Designing an antibody Fv against ribosomal protein bL21

How does an antibody grip a surface where charged and greasy side chains lie side by side? The strands at this site on large ribosomal subunit protein bL21 mix glutamates and lysines with small polar and aliphatic residues, so covering a nonpolar patch risks taking water away from a nearby charge. Every structure and outcome here is a computational prediction, with no experiment to confirm it.

The target sequence: MYAIIESGGKQYKVQEGSAINVEKLDAEVGTTVEISKVLLVGNDGKVTVGTPVVEGSKVVAKILEHGKAKKVIAFRYKPKKHVRVKKGHRQPYTKIAIESISI

The starting design: VH: EVQLVQSGAEVKKPGASVKVSCKASGYTFTNYTIHWVRQAPGQGLEWIGYIFPRSGSTTYRRKFQGRVTMTADTSTSTVYMELSSLRSEDTAVYYCARLGVRGGGLLFAYWGQGTLVTVSS VL: DVQVTQSPSSLSASVGDRVTITCRSSQSLVLNDGRNFLSWYLHKPGKAPQLLIYEASKRASGVPDRFSGSGSGTDFTLTISSLQPEDFATYYCQQHMRRPYTFGQGTKVEIK

Here is the predicted structure of the unmutated complex.
């Protein structure tokens, strides 16, 4: 069984016993979150599609860690000073473990 | 300090119900699932299910579905587990436990002291 | 359901012995990031179970380093390098990757 969930404006495919990185959540490590924006549930080749959500479906997950994605370089050139400004950016994320998907 | 304090021992007749309480303190009650685990005499540990106090969402092991009800009272930080239609094989010590995380793993790090439920004619 | 099976069911040992207990899961317990959802508990009569090892190999806070865990996926081992008097108890492995969460049947470690 798998589900497509929406969190932080992004969509993720999840299944029980997996871990994924999502847009950072404001919750402490070790706490439980419940995601009700379940867009689709797939089970043994059968697919239930939400309109827009699958009503009554929930994904229960536990916060494993918060972190930042690998550094990307944002480059900015300042011609008048002949200085190159190199700014690192790392997208914050939250890793969650999927405990259960209910319909 | 995280603490889970359970109600006292109970003696019941077959066919009755029992409601065991588990009062939580030392943490944000609504942020963690509470699980119930039992041990019958001479047997190993058996997971019953959990409740998420924030929403009241529950998951029960199939063998208990229809006989177990878990509820939470956020005003008292207390979880209840009610088991109905008691049988002699339901005689066990019942534990509540908070699921926690260290190093990203799920674990039952905090346990109540246990509640003995005896079902006898 | 995920079954976890321990071996042996019981053993007799003396203080100072090295003890090894195995746990086999009917399904893989490794997450896609390499973490294993397998824990080990110590349980004595009249007391709540005590967490020893989480993520297959990490010791819980306050657990002596004579306790170690190893394995990944479906095969796991708890080792007590030098058994102490307080270590005579029943040991359980437990998976918490998929509901229903399940415990092994237990391994009773008795004094010889």
């Amino acid at each position: 069984m798998y589900a497509i969930i929406e969190s932080g404006g992004k969509q993720y495919k999840v299944q029980e016993g997996s871990a994924i990185n999502v847009e950072k959540l404001d919750a402490e490590v070790g706490t439980t979150v419940e995601i009700s924006k379940v867009l689709l549930v797939g089970n043994d080749g059968k697919v239930t599609v939400g309109t827009p959500v699958v009503e009554g479906s929930k994904v229960v997950a536990k916060i494993l860690e918060h972190g930042k994605a690998k550094k990307v370089i944002a480059f900015r050139y300042k011609p008048k000073k002949h200085v190159r400004v190199k700014k690192g950016h790392r997208q914050p994320y939250t890793k969650i473990a999927i405990e259960s998907i209910s319909i | 300090e995280v603490q889970l304090v359970q109600s006292g021992a109970e003696v019941k007749k077959p066919g009755a119900s029992v409601k065991v309480s588990c009062k939580a303190s030392g943490y944000t009650f609504t942020n963690y699932t509470i699980h119930w685990v039992r041990q019958a005499p001479g047997q190993g540990l058996e997971w019953i299910g959990y409740i998420f106090p924030r929403s009241g969402s529950t998951t029960y092991r199939r063998k208990f579905q229809g006989r177990v009800t878990m509820t939470a009272d956020t005003s008292t930080s207390t979880v209840y587990m009610e088991l109905s239609s008691l049988r002699s094989e339901d005689t066990a010590v019942y534990y509540c436990a908070r699921l926690g995380v260290r190093g990203g793993g799920l674990l039952f790090a905090y346990w109540g002291q246990g509640t003995l439920v005896t079902v006898s004619s | 359901d995920v079954q976890v099976t321990q071996s042996p069911s019981s053993l007799s040992a003396s203080v100072g012995d090295r003890v090894t207990i195995t746990c086999r899961s009917s399904q893989s317990l490794v997450l896609n990031d390499g973490r294993n959802f397998l824990s080990w508990y110590l349980h004595k009569p009249g007391k709540a179970p005590q967490l020893l090892i989480y993520e297959a190999s990490k010791r819980a806070s306050g657990v002596p380093d004579r306790f170690s865990g190893s394995g990944s996926g479906t095969d796991f081992t708890l080792t007590i390098s030098s058994l102490q008097p307080e270590d005579f108890a029943t040991y359980y492995c437990q998976q918490h990757m998929r509901r229903p969460y399940t415990f092994g049947q237990g391994t009773k470690v008795e004094i010889k």

Numbering runs sequentially along each chain, and binder residues are marked VH or VL.

1. Is VH R54H an upgrade, given that this CDR-H2 arginine only grazes target Thr32? No, it is predicted to be a large downgrade. The variant has no reliable placement on the target, and so faint an original contact does not explain the loss. The starting design remains the baseline.

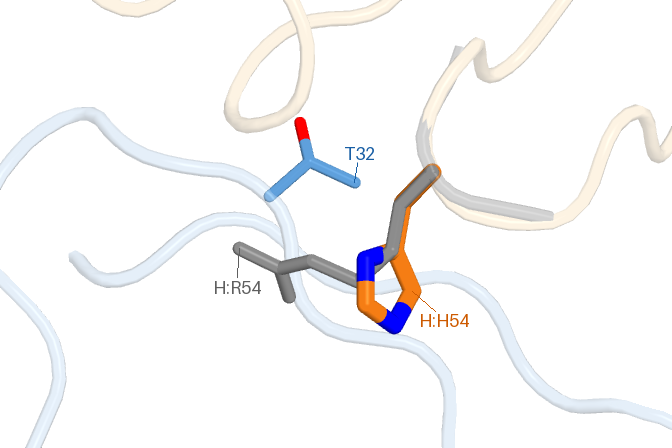
VH R54H beside target Thr32, with the old side chain gray, the new one orange and the target blue. The close-ups each come from a single predicted structure, whose polar contacts are dashed; only those that persist from model to model count as bonds in the text.

2. VL Arg99 in CDR-L3 just brushes target Ser100. Is it true that VL R99L would impair recognition? Not true; predicted recognition improves, and the edit joins the baseline. The leucine rests against target Glu99 and Ser100, while VL Leu31 gains contact with target Ala19. A compact nonpolar side chain probably settles against this strand more easily than a long, charged one.

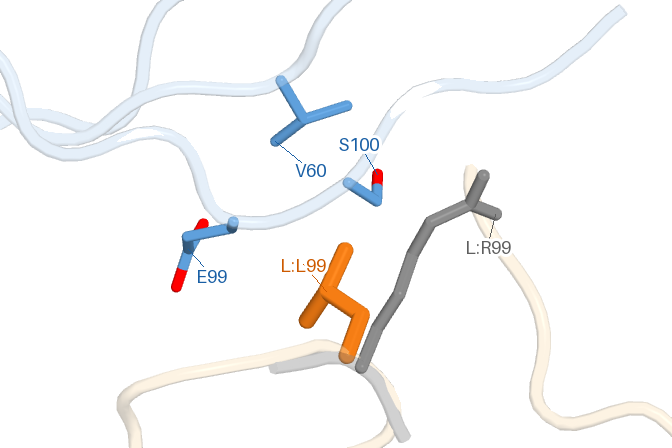
VL R99L with target Val60, Glu99 and Ser100, the old binder laid onto the new pose.

3. Which way does binding move with VL N32G, which removes a CDR-L1 asparagine hydrogen-bonded to the backbone of target Ala19? Downward: predicted binding deteriorates, so the asparagine stays. Glycine manages only a glancing touch on target Gly17. The lost hydrogen bond is the likely cost, perhaps along with a looser loop.

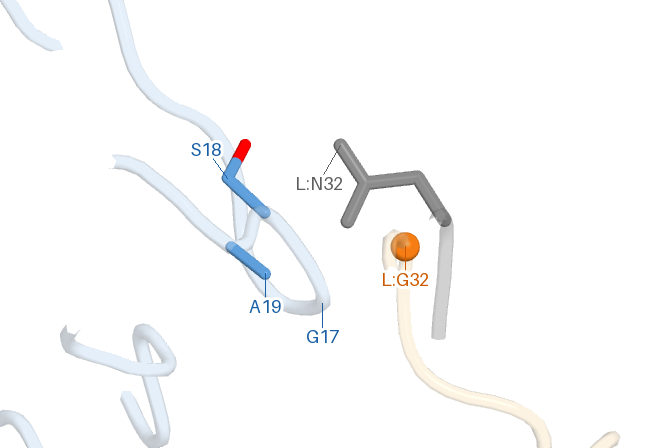
VL N32G near target Gly17, Ser18 and Ala19.

4. Does VL L99D, replacing the leucine that lies against target Glu99 and Ser100, leave binding better or worse than the baseline? Far worse, by prediction, and leucine is kept. No dependable bound arrangement emerges. Aspartate would remove nonpolar surface and bring a negative charge near target Glu99, so repulsion is a plausible cause.

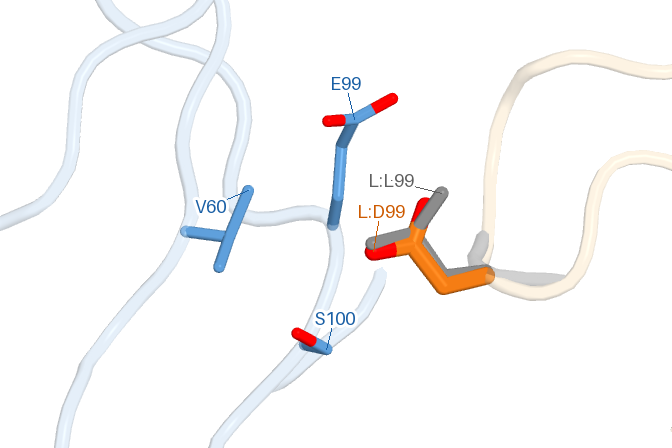
VL L99D laid onto the earlier pose, with target Val60, Glu99 and Ser100.

5. VL Tyr101 in CDR-L3 leans on target Glu99 and hydrogen-bonds to it. Is VL Y101W an upgrade? No, a predicted downgrade, and it is dropped. Tryptophan keeps both interactions and reaches target Lys62. VH gains contacts with target Glu28 and Thr32, but VH Ser57 loses its bond to target Lys58, and VL Leu99 leaves target Ser100. The larger ring may shift how the whole Fv sits.

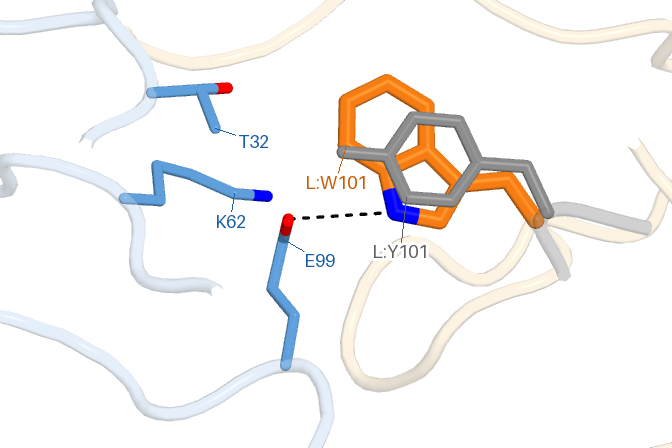
VL Y101W with target Thr32, Lys62 and Glu99.

6. Would VH L106E impair recognition by putting a charge where a CDR-H3 leucine meets target Gly30 and Lys62? No; predicted recognition stays steady, and the baseline stands. The glutamate finds no lasting partner, not even the lysine. Elsewhere, VH Asn31 gains a hydrogen bond to target Glu28 as VH Ser57 loses one to target Lys58. The leucine's contacts seem dispensable.

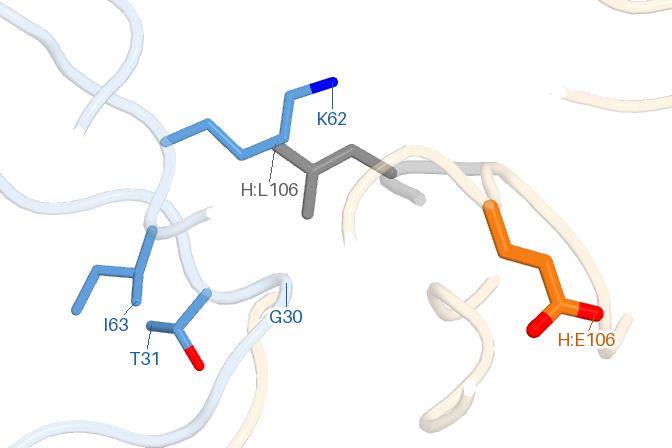
VH L106E near target Gly30, Thr31, Lys62 and Ile63.

7. VL Leu31 in CDR-L1 sits against target Ser18 and Ala19. In which direction does VL L31Y take binding? Downward, in the prediction, so leucine remains. Tyrosine spreads over target Gly17, Ser18, Ala19 and Ala97 and hydrogen-bonds to the backbone of target Ile98. These added contacts do not explain the decline, though a rigid ring may be awkward to accommodate.

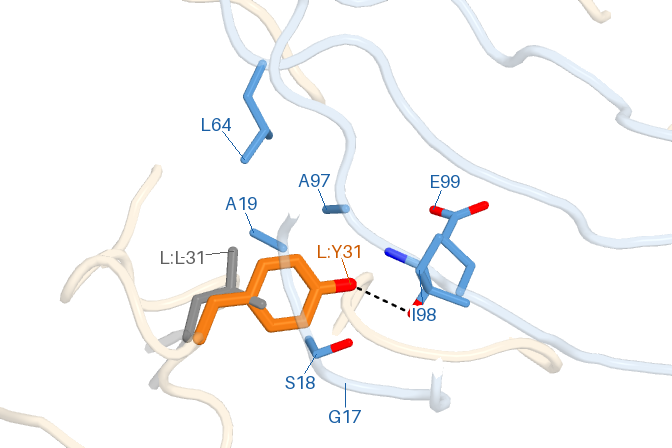
VL L31Y with target Gly17, Ser18, Ala19, Ala97 and Ile98.

8. Is binding better or worse after VH F52L, which replaces a CDR-H2 ring that scarcely reaches target Thr32? Better, as computed, and the edit is carried forward. Leucine nestles against target Thr32 and Glu34. VH Thr33 gains hydrogen bonds to target Thr31 and the Thr32 backbone, and VH Asn31 meets target Glu28, although VH Ser57 lets go of target Lys58 and VL Leu31 of target Ala19. The smaller side chain probably lets VH seat more closely on this strand.

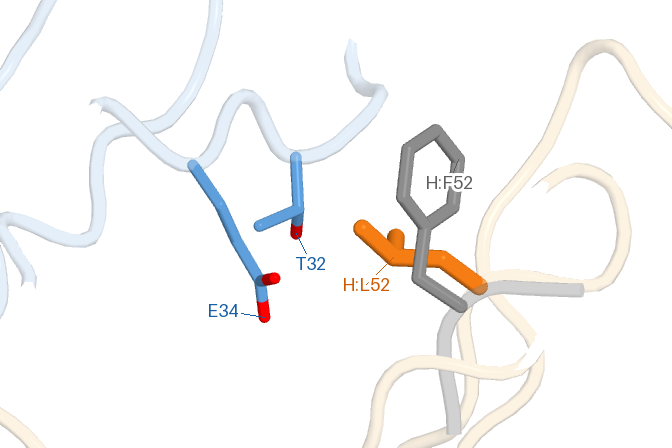
VH F52L beside target Thr32 and Glu34.

9. Is VL M97T an upgrade on the CDR-L3 methionine that touches target Gly17? No, more of a predicted sidegrade, and methionine stays. Threonine touches the same glycine, which suggests that this contact does not need a long side chain.

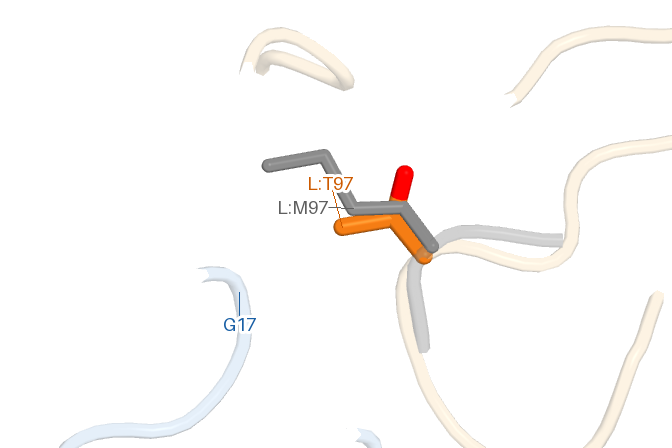
VL M97T beside target Gly17.

10. VL Arg35 in CDR-L1 lies across target Leu64 and forms a salt bridge with target Glu65, but also sits near the like charge of target Lys95. Would VL R35E impair recognition? Yes, predicted recognition is severely impaired, and the edit is discarded. The variant cannot be placed with confidence. Facing target Glu65 with another acid likely costs more than any attraction to the lysine repays.

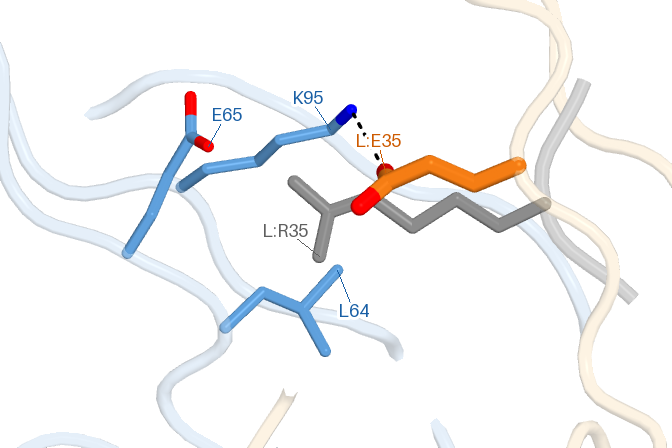
VL R35E with target Leu64, Glu65 and Lys95.

11. VL Leu31 now rests on target Ser18. Which way, if any, does VL L31M move binding? Neither way: predicted binding holds level, and the baseline is unchanged. Methionine reaches target Gly17, Ser18 and Ala97. Taken with the tyrosine result, this suggests that aliphatic chains fit here and that wider contact alone earns nothing.

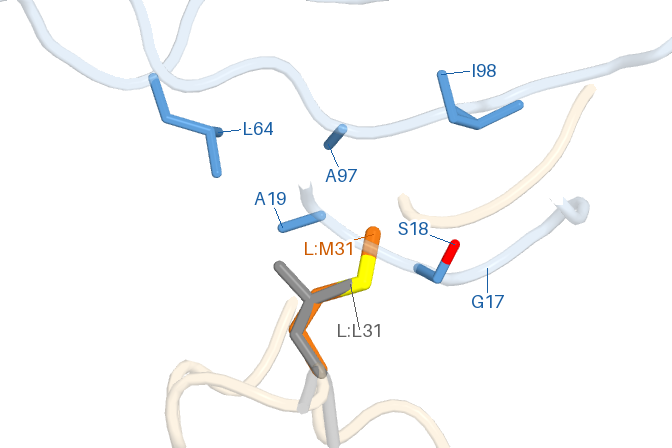
VL L31M with target Gly17, Ser18, Ala19 and Ala97.

12. Does VH L52V, shortening the leucine that covers target Thr32 and Glu34, leave binding better or worse? Worse, by prediction, so leucine is retained. Valine reaches only target Thr32. VH Thr33 loses its bond to target Thr31 and VH Tyr50 its packing against target Glu34, though VL Leu31 regains target Ala19. The position appears to select for size, with phenylalanine too bulky and valine too short.

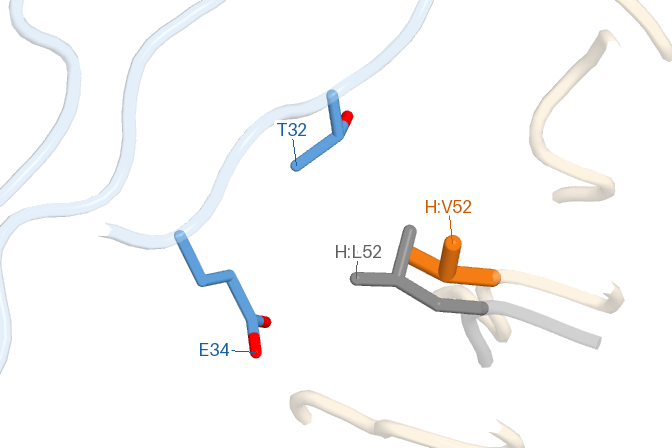
VH L52V beside target Thr32 and Glu34.

13. Is VL Y101L an upgrade on the tyrosine that presses against target Glu99 and hydrogen-bonds to it? No, it is a steep predicted downgrade, and tyrosine stays. There is no trustworthy pose to inspect. Leucine lacks both a ring and a side-chain hydrogen-bond donor, whereas tryptophan has both and suffers less, so either feature or both may matter.

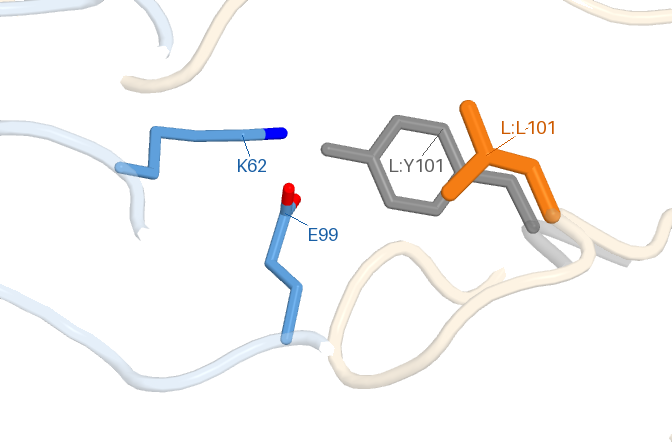
VL Y101L near target Lys62 and Glu99.

14. Would VL R35L impair recognition, with a neutral chain replacing the arginine that spans target Leu64 and pairs with target Glu65? Yes, and the predicted loss is large, so arginine is kept. No convincing complex emerges. Leucine could suit target Leu64 and would end any repulsion from target Lys95, so both substitutions here point to the salt bridge as the likely essential feature.

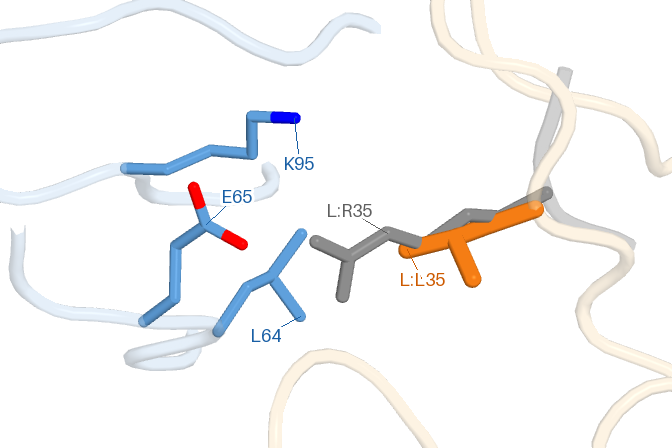
VL R35L with target Leu64, Glu65 and Lys95.

15. In the current baseline, VH Leu106 touches target Leu64. In which direction does VH L106M shift binding? No real shift is predicted, and the edit is left behind. Methionine makes no persistent target contact, while VL Leu31 picks up target Ala19. As with glutamate, the side chain here seems to contribute little.

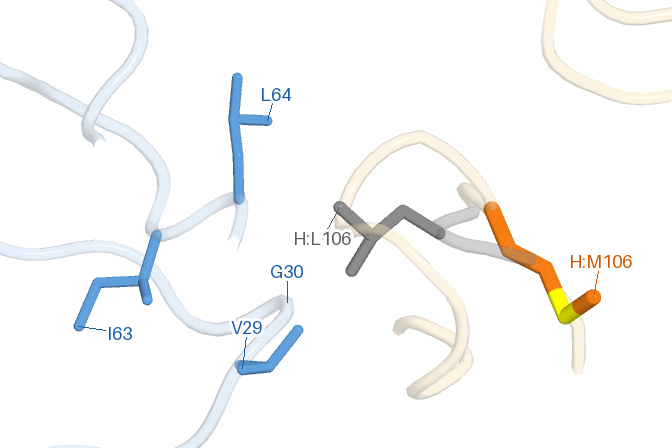
VH L106M near target Val29, Gly30, Ile63 and Leu64.

16. Does VL R98F, replacing a CDR-L3 arginine that lies along target Glu16, leave binding better or worse? Better, as modelled, and it enters the baseline. Phenylalanine covers both target Glu16 and Gly17. The arginine shows no salt bridge despite the neighboring acid, and a flat ring probably fits better over the backbone that glycine leaves exposed.

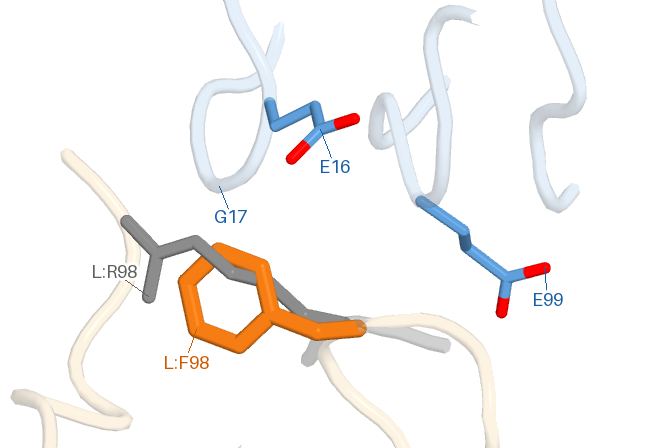
VL R98F with target Glu16, Gly17 and Glu99.

The best design combines VH F52L, VL R98F and VL R99L. It is predicted to bind far better than the start, with a confidently modelled interface.

Its sequence: VH: EVQLVQSGAEVKKPGASVKVSCKASGYTFTNYTIHWVRQAPGQGLEWIGYILPRSGSTTYRRKFQGRVTMTADTSTSTVYMELSSLRSEDTAVYYCARLGVRGGGLLFAYWGQGTLVTVSS VL: DVQVTQSPSSLSASVGDRVTITCRSSQSLVLNDGRNFLSWYLHKPGKAPQLLIYEASKRASGVPDRFSGSGSGTDFTLTISSLQPEDFATYYCQQHMFLPYTFGQGTKVEIK

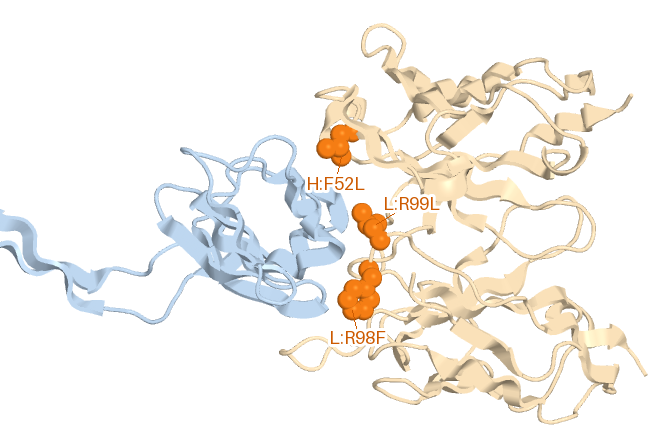
The final complex, with the target pale blue, the binder pale orange and the side chains that differ from the start as orange spheres.

What, then, does this target want? The predictions favor specific polar partners: VL Arg35 for target Glu65, VL Tyr101 for target Glu99, and VL Asn32 for the backbone of target Ala19. The final model also pairs VL Asp33 with target Lys95, VH Thr33 with target Thr31 and Thr32, and VH Tyr50 and Ser57 with target Glu34, though no edit tests these positions.

Around those partners, the predictions favor nonpolar side chains of fitting size: leucine at VH 52 against target Thr32 and Glu34, leucine at VL 99 against target Val60 and Ser100, phenylalanine at VL 98 over target Glu16 and Gly17, and leucine or methionine at VL 31. VH 106 and VL 97 tolerate the substitutions tried.

They disfavor acids at VL 35 and VL 99, removal of the tested polar partners, valine at VH 52, and extra aromatic bulk at VL 31 or VL 101, even when it adds contacts. They also favor arginine over histidine at VH 54, a reminder that a residue with little visible contact is not always free to change.